Side-chain replacements in a minibinder for a primase/polymerase domain protein

The target is the DNA primase/polymerase bifunctional N-terminal domain-containing protein from Actinomycetes.

Target sequence: MTPAGTPLSPVALRGEDRRSTAAMEAWMYQAARSRQAAVAEWTDQGVALLTAGIAWDAVRVPHAVLAPDLGRDTDPDTLRRLLAELELSGSVFCDPYRPFLYFLVPPGTDQRWPRPLAAGVECLGGTRPYIHHVGVPRLDRLAPPGLYWLTLPHDTGRHADPQRLEQVLRERVAEAAKQNGAPGGPLTSPPPITAPSTT

Starting binder sequence: SFIELLKKKYPPDAIMNILEYFPDEAYEVMKKKGVKTIEEVKKVMKELGKSNPVLSDEEAQIVLDAYNEKRKEE

Predicted structure:
Amino acid sequence: MTPAGTPLSPVALRGEDRRSTAAMEAWMYQAARSRQAAVAEWTDQGVALLTAGIAWDAVRVPHAVLAPDLGRDTDPDTLRRLLAELELSGSVFCDPYRPFLYFLVPPGTDQRWPRPLAAGVECLGGTRPYIHHVGVPRLDRLAPPGLYWLTLPHDTGRHADPQRLEQVLRERVAEAAKQNGAPGGPLTSPPPITAPSTT
Amino acid sequence: SFIELLKKKYPPDAIMNILEYFPDEAYEVMKKKGVKTIEEVKKVMKELGKSNPVLSDEEAQIVLDAYNEKRKEE
Repeated sequence: MTPAGTPLSPVALRGEDRRSTAAMEAWMYQAARSRQAAVAEWTDQGVALLTAGIAWDAVRVPHAVLAPDLGRDTDPDTLRRLLAELELSGSVFCDPYRPFLYFLVPPGTDQRWPRPLAAGVECLGGTRPYIHHVGVPRLDRLAPPGLYWLTLPHDTGRHADPQRLEQVLRERVAEAAKQNGAPGGPLTSPPPITAPSTT
Repeated sequence: SFIELLKKKYPPDAIMNILEYFPDEAYEVMKKKGVKTIEEVKKVMKELGKSNPVLSDEEAQIVLDAYNEKRKEE
């Protein structure tokens, strides 16, 4: 719903949006091997392949591990409300096809991330020999189709908290075990990471 | 590099899963083993991965094709 009151002038809002967008882009460019290539990939495909382990690591979480009623058709606002309820702040984007949520955590988290925590959950980092590349959506993508942001990487609180994320995931795994291992579907484990590509 | 060859030749949606699991040394291991089939590619990726990823046949073929192209350049 629109907040009460008269909106600010379009020029003032555009100025603030430009500075905020530029700061977010600058942070994303820290993970790009080539700024020109990333810009081209975002322009042409809506997704750029950025390198984990520089500005952030990415914890990839199947929807069903986070909550059993989540699936490919779950709308963005439902996901945002869930993140707020679980106090999972920081930058988060969604791949609605496989499906996964990606939580951008501090670089180096992959060295301390517990394995295995749950099927399909993985911390994608840059600790050799495993330098991962992550498809990151363009900052103006906030809904399907394609990969899209649930929580943009604003100047403060850009990183999600890996300790909070781990706590939430452990609680979800424990709750699913009480229900005879029905974590994501009514009676099934999350699908393996190598679930069939839709391309 | 091998990763740059993949990025150059394929759109992101075709290789995203590959790149999320691709270890840096996988190309050199494939070269040492003289891989020729997608099953051999899948085995290398599984043995070197941080988890138990299974590439689809299509994904493994992309890796094999890029590997063969890179070997021809060498």

Every structure and binding outcome described here is a computed prediction, not a measurement.

The binder's E25, in its third helix, rests against target P129. Is E25->M affinity-enhancing, affinity-reducing or neutral? Neutral, by prediction, so the starting design stays. Methionine touches the same proline, which suggests that this contact does not need a charge.

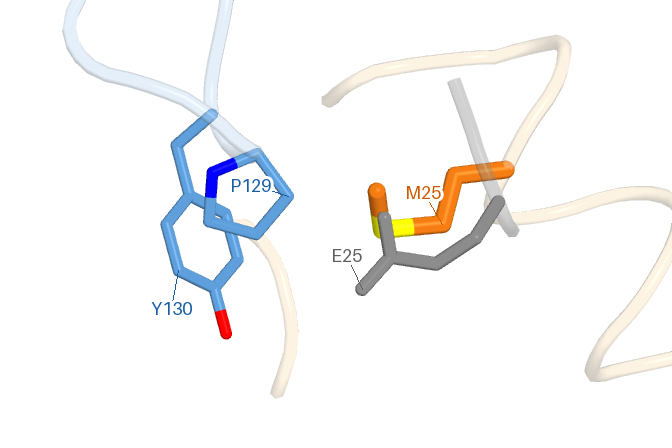
E25->M near target P129 and Y130, with the old binder overlaid on the new pose, the old side chain gray, the new one orange and target residues blue. In every panel, a dashed line is a polar contact in that particular model; a bond that most other predictions lack is treated as absent in the text.

In the binder's second helix, L19 lies against target L49 and makes a backbone-to-backbone hydrogen bond with target H133. How does the L19->A mutant bind compared with the starting design? It is predicted to bind more tightly and becomes the best design so far. Alanine keeps both contacts and also nestles against H133, while binder P12 reaches target V47. The smaller side chain may let the helix sit closer to the target's strands.

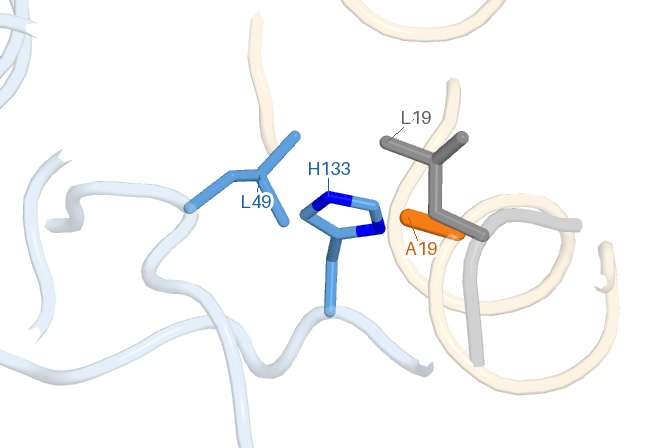
L19->A beside target L49 and H133.

Binder P12, early in that helix, touches target Q45 and V47. Does P12->Y bind more tightly or more loosely than the best design so far? Neither; it is expected to bind about as well, and proline stays. Tyrosine keeps Q45 and trades V47 for target L49, while binder E4 gains a salt bridge to target R33. These changes seem to balance out.

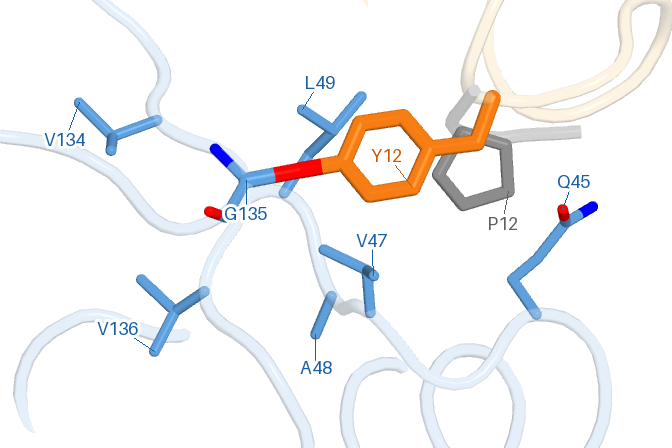
P12->Y with target Q45, V47, L49 and nearby residues.

Binder E20 forms salt bridges with target R60 and R98, hydrogen-bonds to Y102, leans on Y102 and L124, and has backbone hydrogen bonds with H132 and H133. Would the binder bind better or worse after E20->Q? Far worse, the prediction says, and glutamate stays. The mutant cannot be placed reliably on the target. Glutamine has nearly the same shape but no charge, so pairing with the two arginines is probably essential.

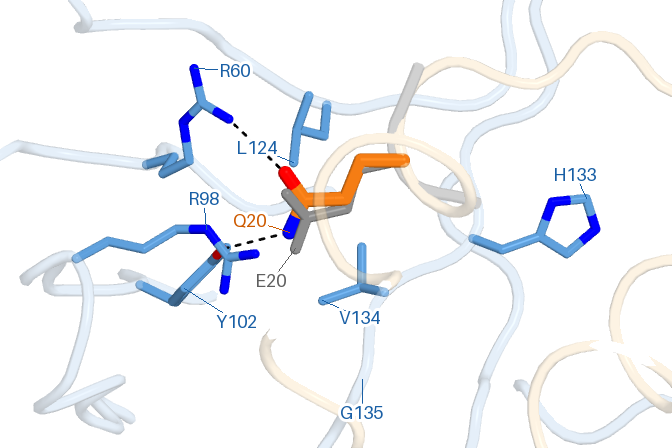
E20->Q among target R60, R98, Y102, L124 and H133.

S51, in a binder loop, hydrogen-bonds to target E122. Does S51->D enhance affinity, reduce it or leave it alone? It enhances predicted affinity and is carried forward with A19. Aspartate forms a salt bridge with target R115, apparently outweighing the like charge of nearby E122. Other changes may contribute: binder F22 gains target Y130 and H132, while binder Y21 leaves target R60 and binder P23 leaves Y130.

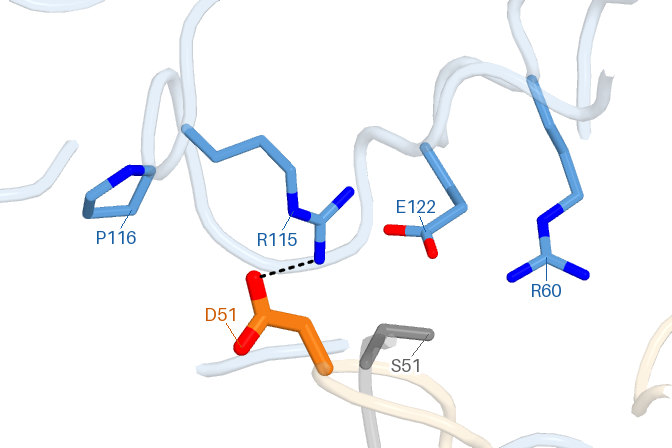
S51->D near target R60, R115, P116 and E122.

Binder P53, in the same loop, has no lasting contact with the target at this stage. How does P53->F compare with the best design so far? Its modelled binding is much weaker, and it is dropped. Phenylalanine finds no steady partner either, and the binder shifts, restoring the contacts of its Y21 and P23 but losing those of its F22 and the packing of its A19 against target H133. Proline's rigid ring may be needed to shape the loop.

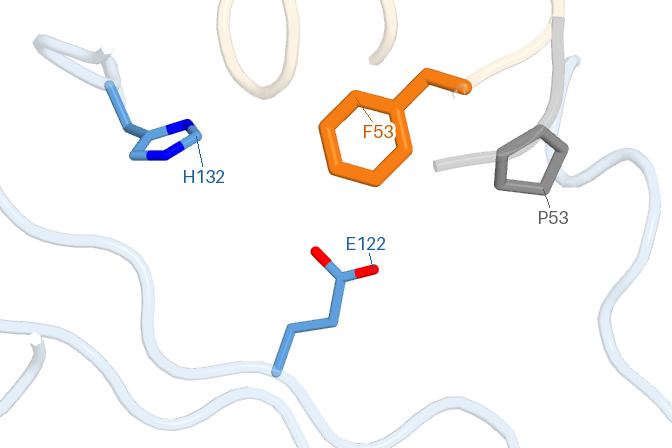
P53->F near target E122 and H132, with the old binder overlaid on the new pose.

The binder's loop residue G49 also lacks a steady target partner. Would G49->R hold the target more tightly or more loosely? Much more loosely, as computed, so glycine stays. Arginine reaches target Y130, but the binder moves, and its P11, P12 and M16 lose target Q45, E41 and G135, respectively, despite new contacts with target R60 and R98. The loop may depend on a backbone bend that glycine adopts most easily.

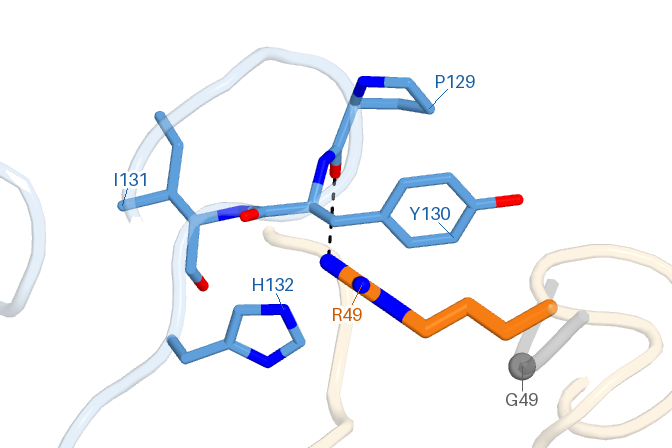
G49->R beside target P129 through H132, with the old binder overlaid on the new pose.

Next along the binder loop, K50 lies against target R115. Would the binder do better or worse after K50->L? Worse, by prediction, and lysine is retained. Leucine contacts target Y130 instead, and in the altered pose binder D51 loses its salt bridge and binder F22 loses target Y130 and H132. A hydrophobic residue here may draw the loop into a less useful position.

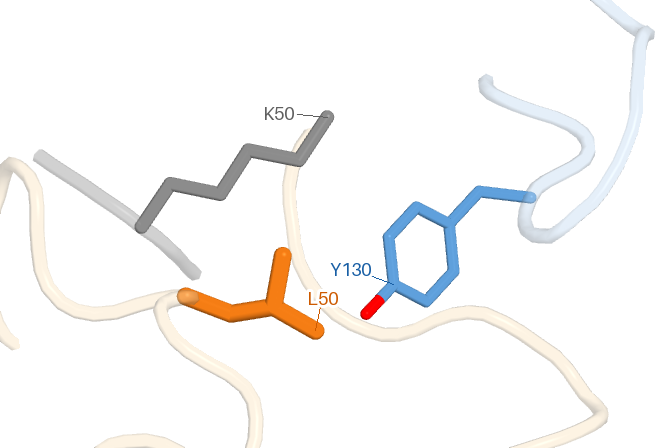
K50->L beside target Y130, with the old binder overlaid on the new pose.

Binder E20 still pairs with target R60 and R98 and contacts Y102 and L124. Is E20->K enhancing, reducing or neutral for affinity? Strongly reducing, in the prediction, and it is not kept. No dependable bound arrangement emerges. Lysine would put a positive charge beside two arginines, and together with the glutamine result this points to a need for negative charge.

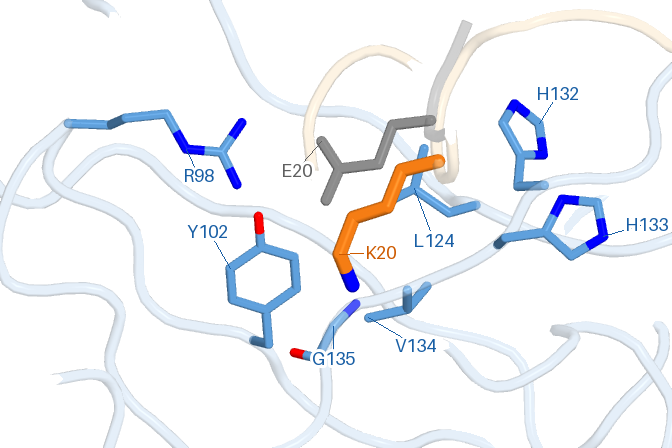
E20->K overlaid on the earlier pose, near target R98, Y102, L124 and H133.

Binder P11 touches target Q45, and binder E25 touches target P129. How does P11->Q + E25->Y bind relative to the best design so far? It is expected to bind far more weakly, and both replacements are dropped. Its position on the target is too uncertain to give contacts. The earlier tolerance of methionine at 25 casts suspicion on losing P11, but tyrosine is bulkier, and neither replacement is tested alone.

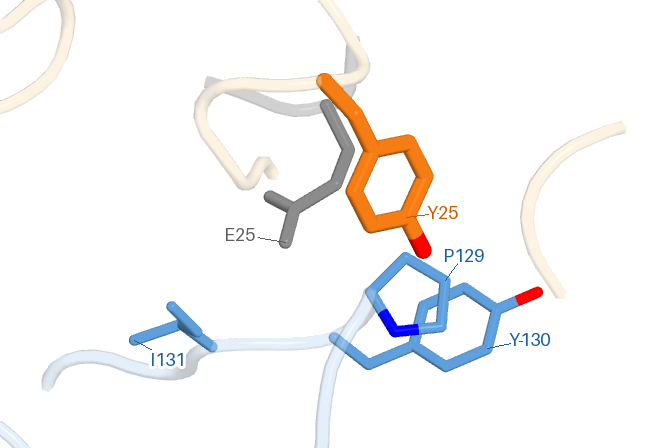
E25->Y overlaid on the earlier pose, near target P129, Y130 and I131.

K7, in the binder's first helix, lies along target L49 and hydrogen-bonds to its backbone. Is binding tighter or looser with K7->R? Far looser, as modelled, so lysine stays. Arginine only grazes target E41 and L49, the binder shifts, and its D51 parts from target R115. Since the charge is unchanged, the likely problem is that arginine's broad tip fits less well than lysine's slender one.

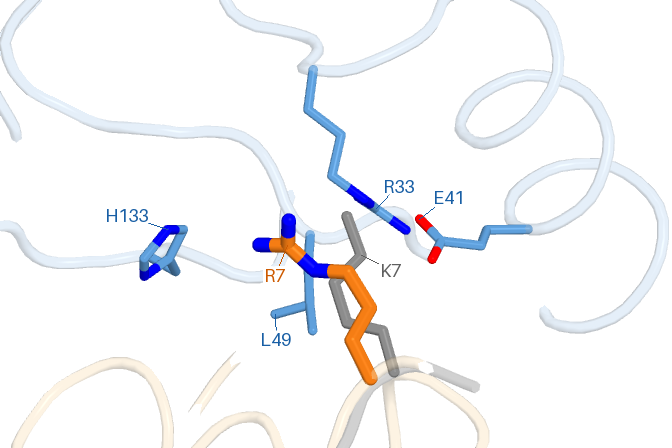
K7->R with target R33, E41, L49 and H133.

Binder I3, in the same helix, sits against target H133. Would the binder bind better or worse after I3->V? Much worse, according to the prediction, and isoleucine stays. Valine, one carbon smaller, still touches H133, though binder D51 loses its salt bridge to target R115. The packing may be less snug, but the contacts do not explain so large a drop.

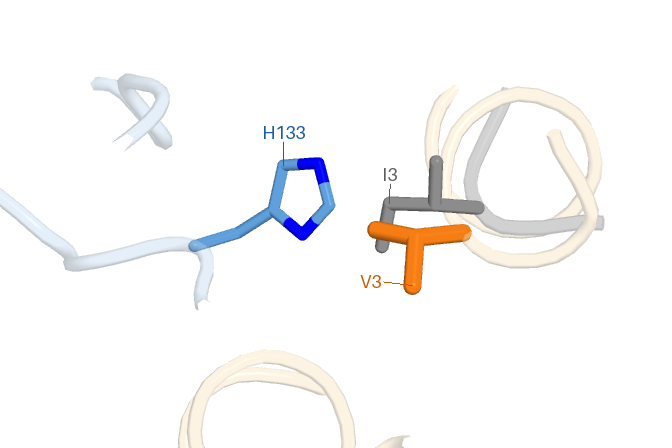
I3->V beside target H133.

Binder A19 fits against target L49 and H133 and shares a backbone hydrogen bond with H133. Does A19->L raise affinity, lower it or make no difference? It lowers computed affinity, so alanine remains. Leucine keeps H133 but loses L49, and as the binder shifts, its K7 loses the hydrogen bond to L49 and its F22 leaves target Y130 and H132. Both directions of this swap suggest that a small side chain fits better here.

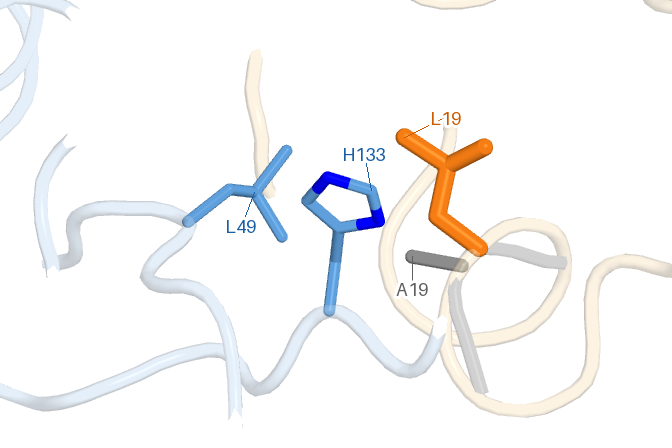
A19->L beside target L49 and H133.

F22, in the loop between the binder's second and third helices, contacts target Y130 and H132. How does F22->P compare with the best design so far? It is predicted to bind far more tightly and is carried forward. Proline touches only Y130, while binder A19 loses target L49 and binder D51 loses its salt bridge. The contacts do not account for the gain; proline may instead stiffen the turn in a shape that suits the target.

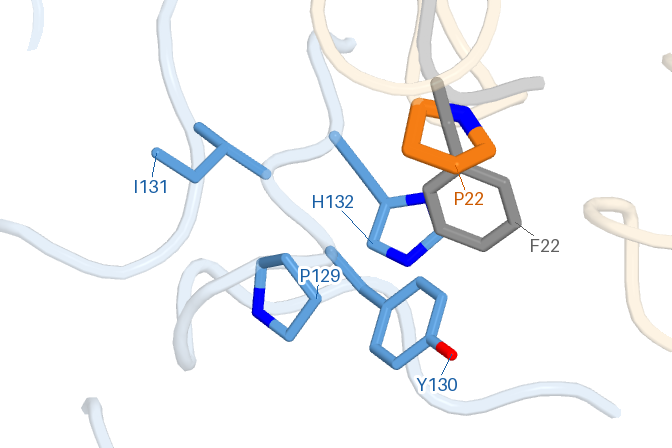
F22->P with target P129, Y130, I131 and H132.

Binder P12 now touches target E41, Q45, V47 and L49, and binder P23 touches target H133. Does P12->V + P23->V bind more tightly or more loosely? More tightly, as modelled, and both replacements are kept. V12 retains all four partners and adds a backbone hydrogen bond with Q45, V23 just brushes target I131, and binder A19 regains L49. The second helix may be better seated, but neither replacement can take the credit alone.

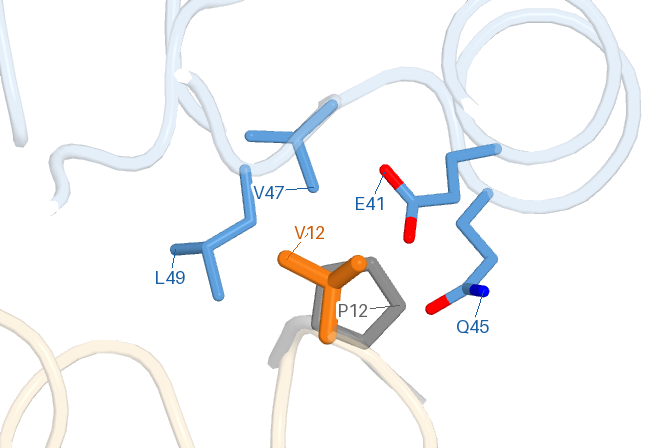
P12->V among target E41, Q45, V47 and L49.

Binder D51 now has a backbone hydrogen bond with target R60 and rests on target G120. Would the binder bind better or worse after D51->E? Neither; binding is predicted to be similar, and aspartate stays. Glutamate keeps both contacts and adds a hydrogen bond to the G120 backbone, while binder N17 meets target R98. The cost of ordering a longer side chain may cancel these gains.

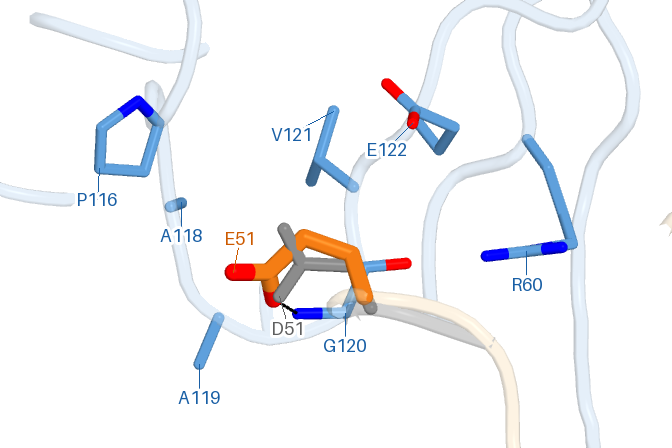
D51->E near target R60, G120, E122 and their neighbors.

Binder V12 sits among target E41, Q45, V47 and L49. Is V12->I affinity-enhancing, affinity-reducing or neutral? Neutral, as computed, so valine stays. Isoleucine adds target A48, and target L49 exchanges its contact with binder I15 for one with binder I3. The extra carbon seems to redistribute the packing without improving it.

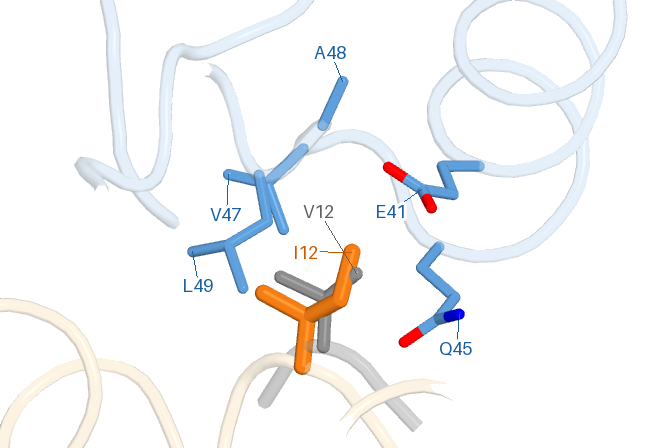
V12->I among target E41, Q45, V47, A48 and L49.

The best design overall carries P12->V + L19->A + F22->P + P23->V + S51->D. It is predicted to bind far better than the start, with a confidently modelled interface.

Final binder sequence: SFIELLKKKYPVDAIMNIAEYPVDEAYEVMKKKGVKTIEEVKKVMKELGKDNPVLSDEEAQIVLDAYNEKRKEE

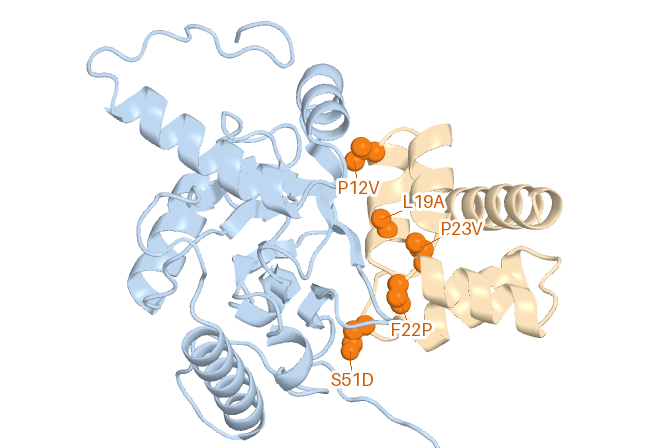
The final complex, with the target pale blue, the binder pale orange and side chains that differ from the start as orange spheres.

What does this target want from a binder? The predictions favor a second helix seated against the target's strands, with a negatively charged glutamate at binder position 20 meeting target R60, R98 and Y102, and a small alanine at 19 beside target L49 and H133. Hydrophobic binder residues extend the interface: I3 on target H133, V12 and I15 on target L49, and M16 on target G135 and L147. Binder positions 12 and 25 tolerate some variety, and the valines at 12 and 23 are supported only as a pair.

In the binder's loops, the predictions favor proline at 22 and 53, glycine at 49, lysine at 50 and either acidic residue at 51. They disfavor neutralizing or reversing the charge at 20, leucine at 19 or 50, bulky replacements at 49 or 53, and P11->Q + E25->Y. Even the conservative K7->R and I3->V are expected to weaken binding sharply, so chemical similarity is no guarantee of fit.